# Recognizing an acidic helical surface on CbiX

How can a small protein hold on to a surface where carboxylates lie beside nonpolar side chains? Charged groups give up their water reluctantly, while nonpolar groups favor burial, and a binder has to accommodate both. This site on the cobalamin biosynthesis protein CbiX from Leucothrix poses that problem to a 73-residue minibinder.

Target sequence: MKSLLLVAHGSRRESSNDAVKQLVTKLRHQLAGSGFDEITHAFLELTTPSIEDGVSILVDAGSIDIVVMPYFLAPGIHVVDDLPELIDVARTTYPSVNFTVTPHLGEVDGMVSLILQSAGATA

Starting binder: QSEEAVRRALRVLRLVLRSVRIVAGAGRSPANDARLRAFGEIAERSFRRNGSEDREARRAFERIEREVRRALQ

Computed backbone of the complex, before any changes:
């Protein structure tokens, strides 16, 4: 079973955290044909589920491959340092599970086209 | 050491402590022993980098060391 863990920073502003949860709900409705069998989210700090919680959910569901997608447009220095350490803990906790960390969202191919297309849309 | 560095260290150390307890409770094996040692290394690295001047981080790190040592004895 291959799963997606969408990792956001976490916020004291609950509307920001709710937006991440809503995105995951939309992603879950489109998993068919994507190559993923399951998806959840986690937050780096300030709110739950933590990365450990999100990993535990996916492992309990039967995941043996977990792809970690950092949902950041421009990661700060702490995000760059924190996420690798937390994933190292997860790899150590679940040595039979394969963890892959993708580039963060701001670095994915297609972001420039998406910005130009979205900004060019007019009524 | 900045407040942000100390906060990062405490987050890692708290997670490592929980993880050590889970692995220690799963019983002894060469694989579990290797995991406990790896957790000790992760904790030491995080503590030395980010938490070495903070009393709470030092206590958390020392607790991890004791629990790993006990589990491996």
């Amino acid at each position: 079973m291959k799963s997606l863990l969408l990792v956001a920073h976490g916020s004291r502003r609950e509307s920001s955290n709710d937006a991440v949860k809503q995105l995951v709900t939309k992603l879950r409705h489109q998993l068919a044909g994507s190559g993923f069998d399951e998806i959840t989210h986690a937050f780096l700090e300030l709110t739950t589920p933590s990365i450990e919680d999100g990993v535990s959910i996916l492992v309990d569901a039967g995941s043996i491959d977990i792809v970690v997608m950092p949902y950041f447009l421009a990661p700060g220095i702490h995000v760059v340092d924190d996420l690798p350490e937390l994933i190292d803990v997860a790899r150590t906790t679940y040595p039979s599970v394969n963890f892959t960390v993708t580039p963060h969202l701001g670095e994915v191919d297609g972001m420039v086209s998406l910005i130009l297309q979205s900004a060019g849309a007019t009524a | 050491q900045s407040e942000e560095a100390v906060r990062r260290a405490l987050r890692v150390l708290r997670l490592v402590l929980r993880s050590v307890r889970i692995v220690a409770g799963a019983g002894r094996s060469p694989a579990n022993d290797a995991r406990l040692r790896a957790f000790g290394e992760i904790a030491e690295r995080s503590f030395r980098r980010n938490g070495s001047e903070d009393r709470e981080a030092r206590r958390a790190f020392e607790r991890i060391e004791r629990e790993v040592r006990r589990a491996l004895q």

All structures and binding outcomes described here come from computation, not from measurement.

At the start, the binder's first helix sets R8 and R11 against target D82, R18 against target E52, and L15 against target E52 and V89. From its second helix, R35, F39 and I42 cover the target stretch from D88 to T93. Each variant is made from the baseline, the best design so far, and compared with it. Swaps carry forward only when a variant becomes the baseline.

## The second helix, opposite target E85 to T92

Variant 1 combines E3→P with I42→M and is a better predicted binder, so it becomes the baseline. Binder position 3 has no lasting contact with the target in either form. Binder I42 lies against target D88 and V89, whereas methionine meets V89 and T92. Elsewhere, binder L15 and V16 gain nonpolar contacts and R8 gains a salt bridge to target E85, though binder R8 and R11 lose hydrogen bonds. The flexible methionine may let the helices settle differently, but the swaps are not separated here.

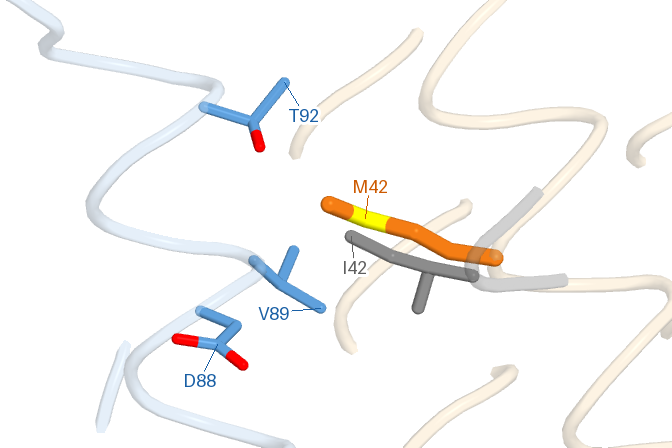
I42→M beside target D88, V89 and T92, with the old side chain gray, the new one orange and target residues blue. These views use one predicted model apiece and draw its polar contacts as dashes; only those that persist from model to model count as bonds in the text.

Variant 2, S46→V, is predicted to destabilize the complex. Serine and valine alike only graze target E85, so the local contacts explain little. Farther away, binder V16 and F39 lose touch with target V89, and binder M42 with target T92, suggesting a shift that new contacts from binder R11 and R35 do not repay.

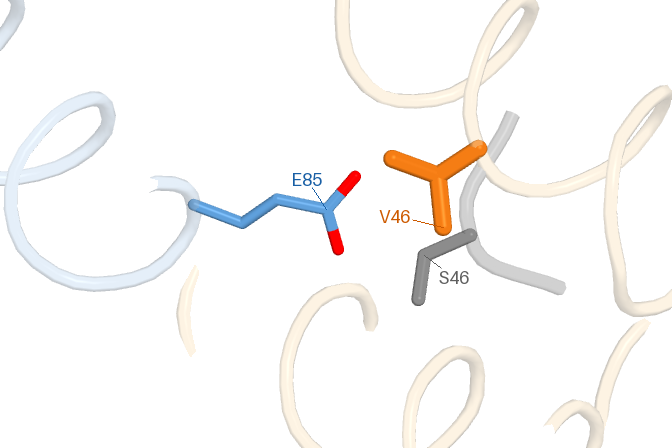
S46→V next to target E85.

## The arginines facing the acidic patch

Variant 3 carries R11→M and A38→L, and predicted binding is essentially unchanged, so neither is kept. Binder R11 forms salt bridges with target E45 and D82, while methionine rests against target L44, E45 and L86. Binder L38 makes fuller contact with target T92 than alanine does, and binder R7 takes over the pairing with target E45. These gains plausibly offset the lost bridges.

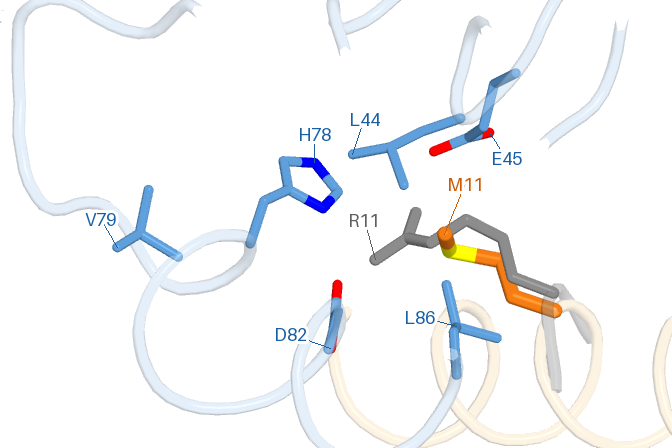
R11→M among target L44, E45, H78, V79, D82 and L86.

With R8→E and R35→L, variant 4 is a far poorer predicted binder. In the baseline, binder R8 pairs with target D82 and E85, and binder R35 hydrogen-bonds to the backbone of target T92. The variant cannot be placed reliably, so its contacts are unknown. Repulsion between the new glutamate and the target's carboxylates is a likely contributor.

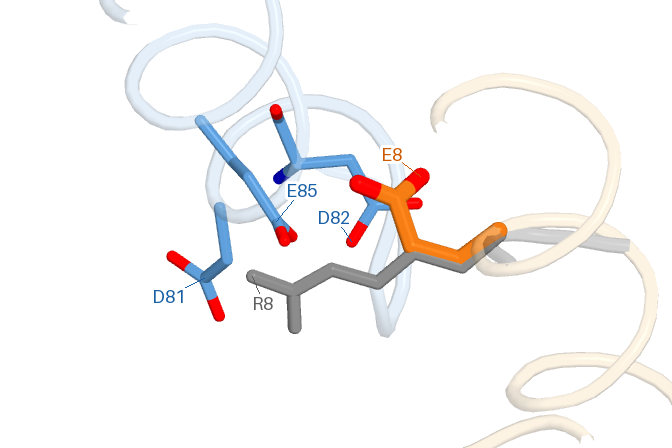
R8→E near target D81, D82 and E85, with the variant laid onto the baseline's pose.

Variant 5, R8→N with R49→Y, is predicted to destabilize the complex greatly, and its placement is uncertain. Binder R49 only brushes target E85 in the baseline, so suspicion falls on binder position 8. Asparagine is short and neutral and cannot replace the salt bridges to target D82 and E85, although the tyrosine may also carry a cost.

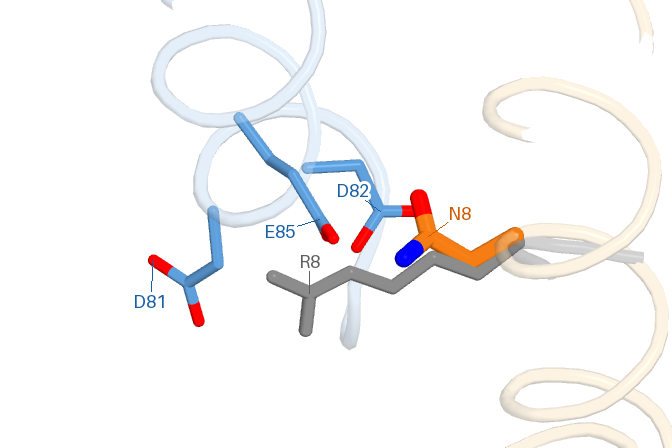
R8→N superposed on the baseline's pose, beside target D81, D82 and E85.

The swaps E4→L and R18→F make variant 6 a poorer predicted binder. Binder R18 hydrogen-bonds to target S50 and pairs with target E52 and D53, whereas phenylalanine finds no steady partner on that polar surface. Binder position 4 also exchanges its contact with target H78 for a glancing one with I77. Either loss could matter.

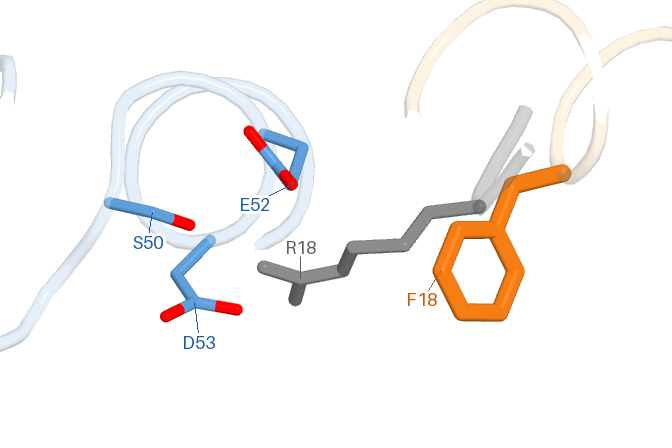
R18→F opposite target S50, E52 and D53.

## Around target T92 and T93

In variant 7, F39→R is predicted to destabilize the complex. The binder's phenyl ring covers target V89, T92 and T93, and with arginine no dependable arrangement emerges. These target residues offer no negative charge, so burying a guanidinium group against them is probably costly.

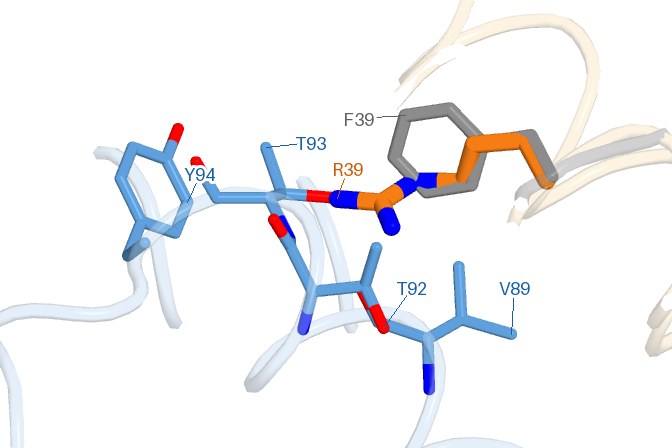
F39→R laid onto the baseline's pose, with target V89, T92, T93 and Y94.

Variant 8 joins R7→I to R35→Q and is a poorer predicted binder. Glutamine preserves binder R35's hydrogen bond to the target T92 backbone and its contact with target P95, and adds a bond to the T93 backbone. Binder position 7 loses only a faint contact with target E45. Neither change readily explains the result, though the loss of binder R8's bridge to target E85 may contribute.

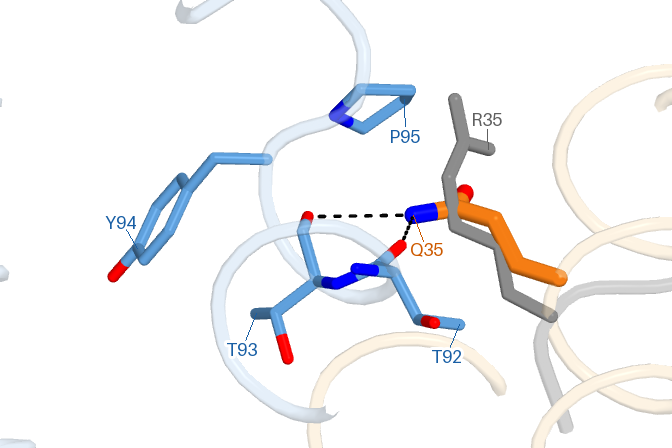
R35→Q beside target T92, T93, Y94 and P95.

## Between target E45 and D82

Variant 9, E4→L with R11→Q, is predicted to destabilize the complex. Binder Q11 hydrogen-bonds to the backbone of target L44 in place of arginine's salt bridges, and binder L4 loses contact with target H78. Binder R7 pairs with target E45 as in variant 3, but glutamine lacks methionine's nonpolar contacts. Since E4→L also appears in variant 6, it could share responsibility for both results.

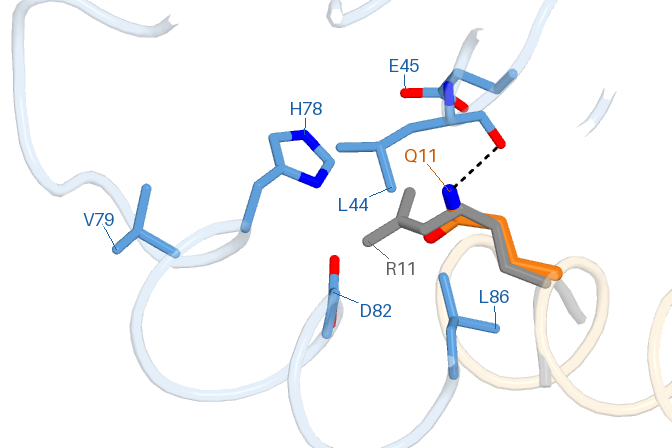
R11→Q among target L44, E45, H78, V79, D82 and L86.

Combining R11→Y with V16→A makes variant 10 a much poorer predicted binder, with no trustworthy bound structure. The swaps remove both the charge that pairs with target E45 and D82 and the methyl groups that meet target V89. Weakening polar and nonpolar contacts together may be too much, but their shares cannot be told apart.

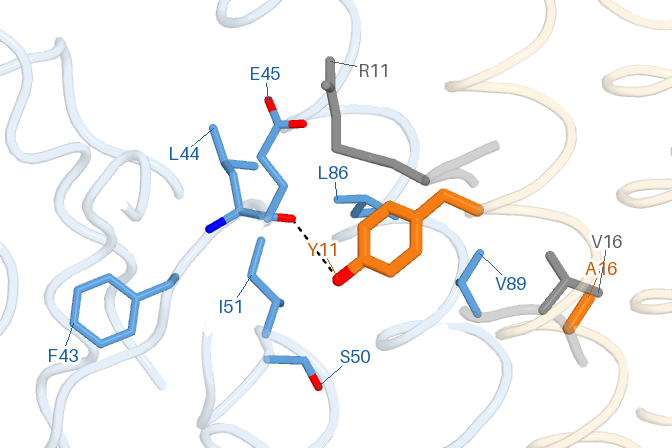
R11→Y and V16→A with target F43, L44, E45, S50, I51, L86 and V89.

Variant 11 has R8→Y and R11→Q, which are predicted to destabilize the complex severely. The binder's position on the target is again unresolved. Both arginines pair with target D82 in the baseline, and neutral replacements presumably leave this acidic patch short of countercharge.

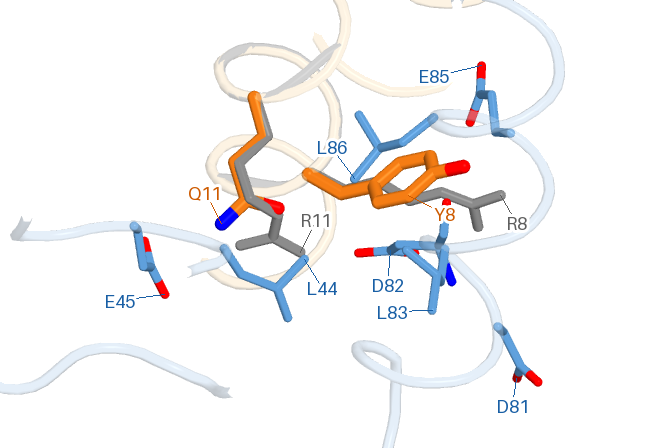
R8→Y and R11→Q overlaid on the baseline's pose, with target L44, E45, D81, D82, L83, E85 and L86.

## The helices around target V89

Variant 12, S19→G, is a far better predicted binder and becomes the baseline. Binder S19 sits against target T93 and hydrogen-bonds to it, while glycine scarcely reaches it. A salt bridge also appears between binder R7 and target E45. Glycine usually costs helix stability, so the result is surprising. Removing the side chain may let the surfaces fit more comfortably, although the contacts do not establish this.

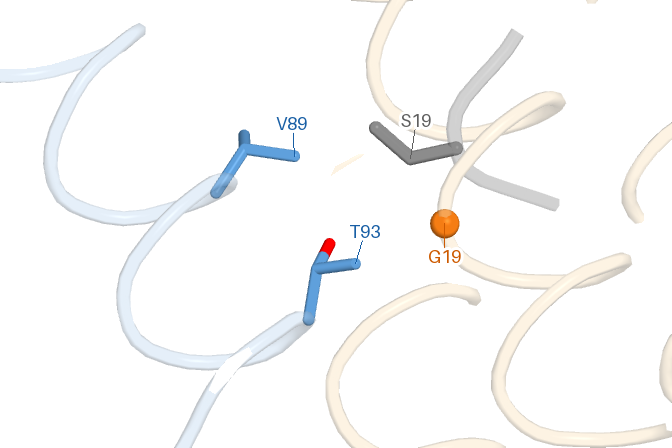
S19→G opposite target V89 and T93.

M42→L, the sole swap in variant 13, is predicted to destabilize the complex sharply. Leucine touches target D88 and V89, as the original isoleucine does, and gives up T92. Binder R8 and R11 lose their bridges to target E85 and E45, respectively, and binder L15 parts from target L86. Because leucine and methionine are similar in size and both nonpolar, branching is the likely difficulty.

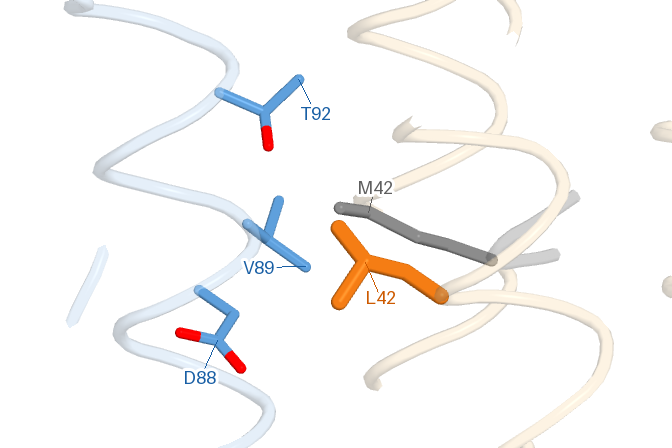
M42→L against target D88, V89 and T92.

Variant 14 introduces F47→Y and leaves predicted binding about level, so the baseline stands. Neither ring has a persistent contact with the target, which is consistent with the added hydroxyl making little difference.

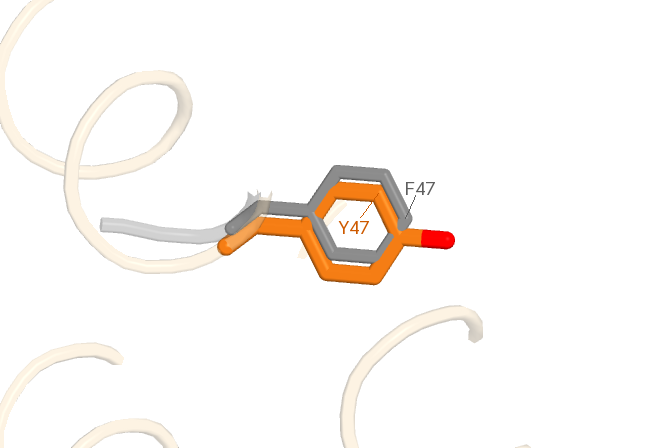
F47→Y, with no target residue near enough to be drawn.

In variant 15, L15→A and F39→L are together predicted to stabilize the complex, and both enter the baseline. Binder A15 keeps contact with target E52 but lets go of L86 and V89. Binder L39 keeps target T92 but loses V89 and T93, while binder M42 adds target D88. Smaller side chains may relieve crowding around target V89, though neither swap can be credited alone.

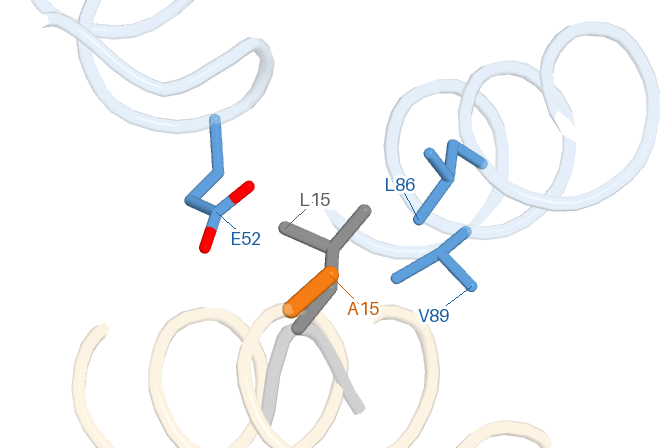
L15→A beside target E52, L86 and V89.

Variant 16, carrying V23→H and M42→I, is a poorer predicted binder. Histidine retains valine's contact with target T93 and adds a hydrogen bond to its backbone, but binder I22 loses touch with that threonine. Binder I42 meets target V89 and T92 and misses D88. A penalty for branching would agree with variant 13, although the bulkier histidine could also be responsible.

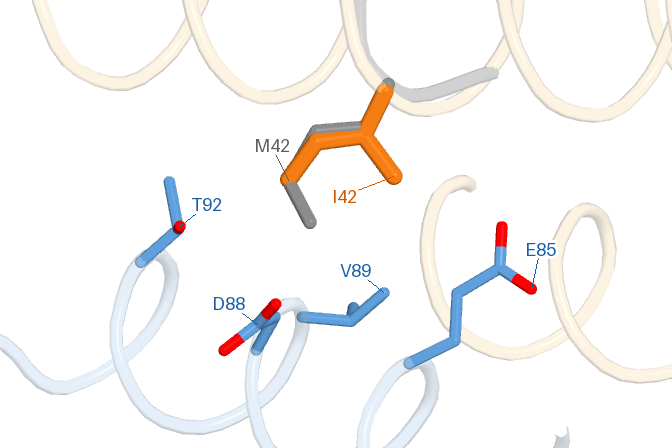
M42→I with target E85, D88, V89 and T92.

The pair G19→D and L39→I in variant 17 is predicted to destabilize the complex greatly. Aspartate presses against target T93 and hydrogen-bonds to it, and isoleucine adds target V89 to leucine's contact with T92. Meanwhile, binder R7 and R14 lose their bridges to target E45 and E52. Like serine, aspartate may obstruct a close fit, and it brings negative charge to an acidic surface. The isoleucine's part is unknown.

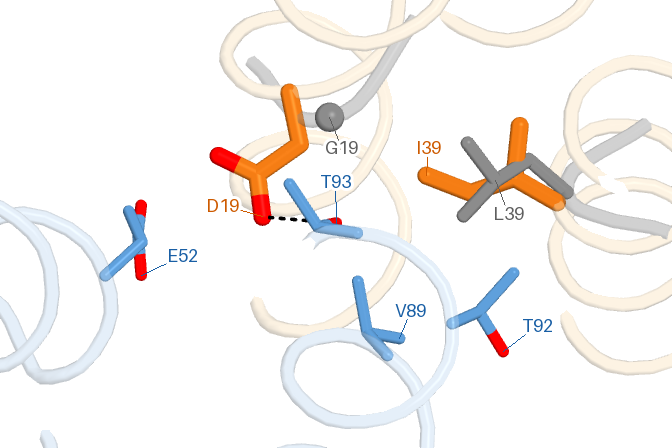
L39→I and G19→D near target E52, V89, T92 and T93.

## Along the target from E85 to P95

Variant 18, V12→I, is about as good a predicted binder as the baseline and is not carried forward. Isoleucine keeps valine's contact with target E85 and also reaches target L86. There seems to be room for the extra carbon but little reward for it.

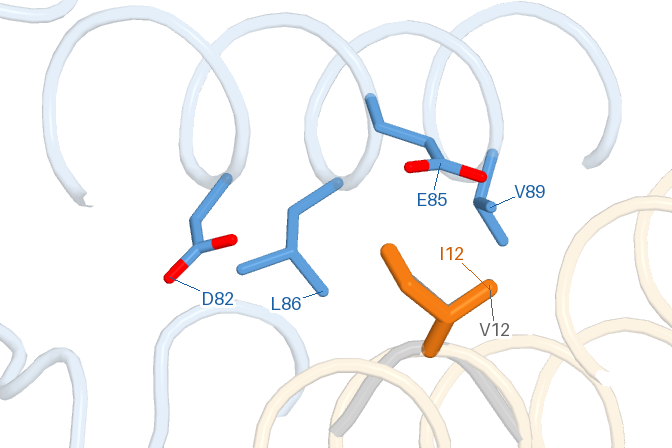
V12→I among target D82, E85, L86 and V89.

Variant 19 combines V12→I with R35→I, and the predicted stability of the complex hardly moves, leaving the baseline in place. Binder I12 again reaches target L86. Binder I35 stays against target P95 but lacks arginine's hydrogen bond to the target T93 backbone. Since V12→I alone is neutral, that bond appears dispensable here.

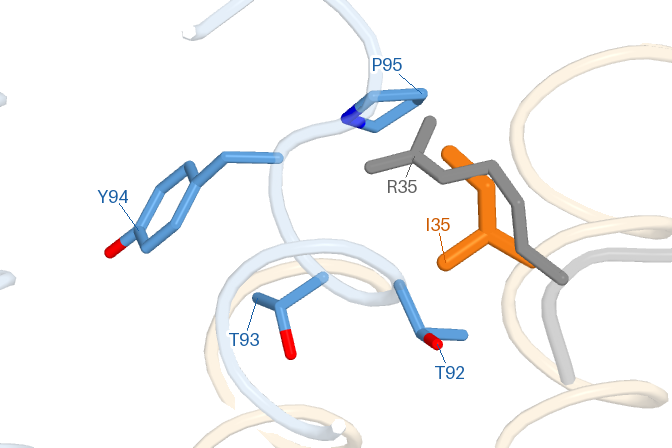
R35→I beside target T92, T93, Y94 and P95.

## The whole interface

The best design is variant 15, which differs from the start by E3→P, L15→A, S19→G, F39→L and I42→M. It is a far better predicted binder than the starting design, and its interface is modelled with confidence.

Final binder: QSPEAVRRALRVLRAVLRGVRIVAGAGRSPANDARLRALGEMAERSFRRNGSEDREARRAFERIEREVRRALQ

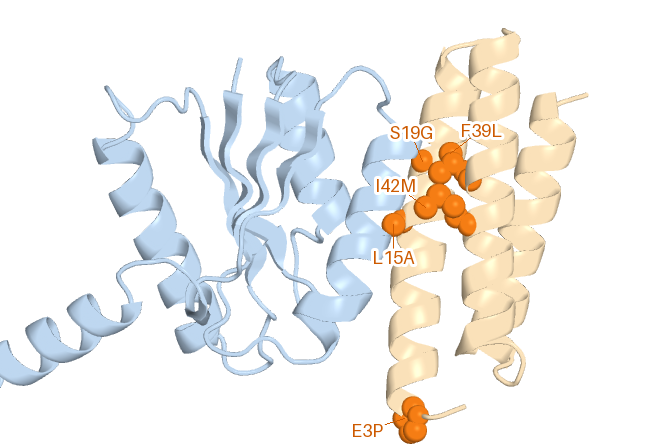
The whole final complex, with the target pale blue, the binder pale orange and side chains that differ from the start as orange spheres.

The predictions favor a row of arginines on the binder's first helix. Binder R7 and R11 pair with target E45, binder R8 and R11 with target D82, and binder R14 and R18 with target E52 and D53, respectively. Binder R8 also reaches target D81 and E85, and every variant replacing it fares much worse, though always with a second swap. At binder position 11, methionine is tolerated alongside A38→L.

Around target V89, T92 and T93, the predictions favor fit over bulk. The clearest preferences, each supported by a single swap, are glycine at binder position 19 and unbranched methionine at 42. Alanine at 15 and leucine at 39 are favored as a pair, with binder V16, I22 and V23 supplying further nonpolar contact. Binder positions 12 and 35 accept isoleucine, and 47 accepts tyrosine.

The predictions argue against branched side chains at binder position 42, valine at 46, arginine at 39, serine or probably aspartate at 19, and stripping positive charge from the first helix without compensation. On this surface, an extra hydrogen bond or a larger side chain does not by itself make a better predicted binder.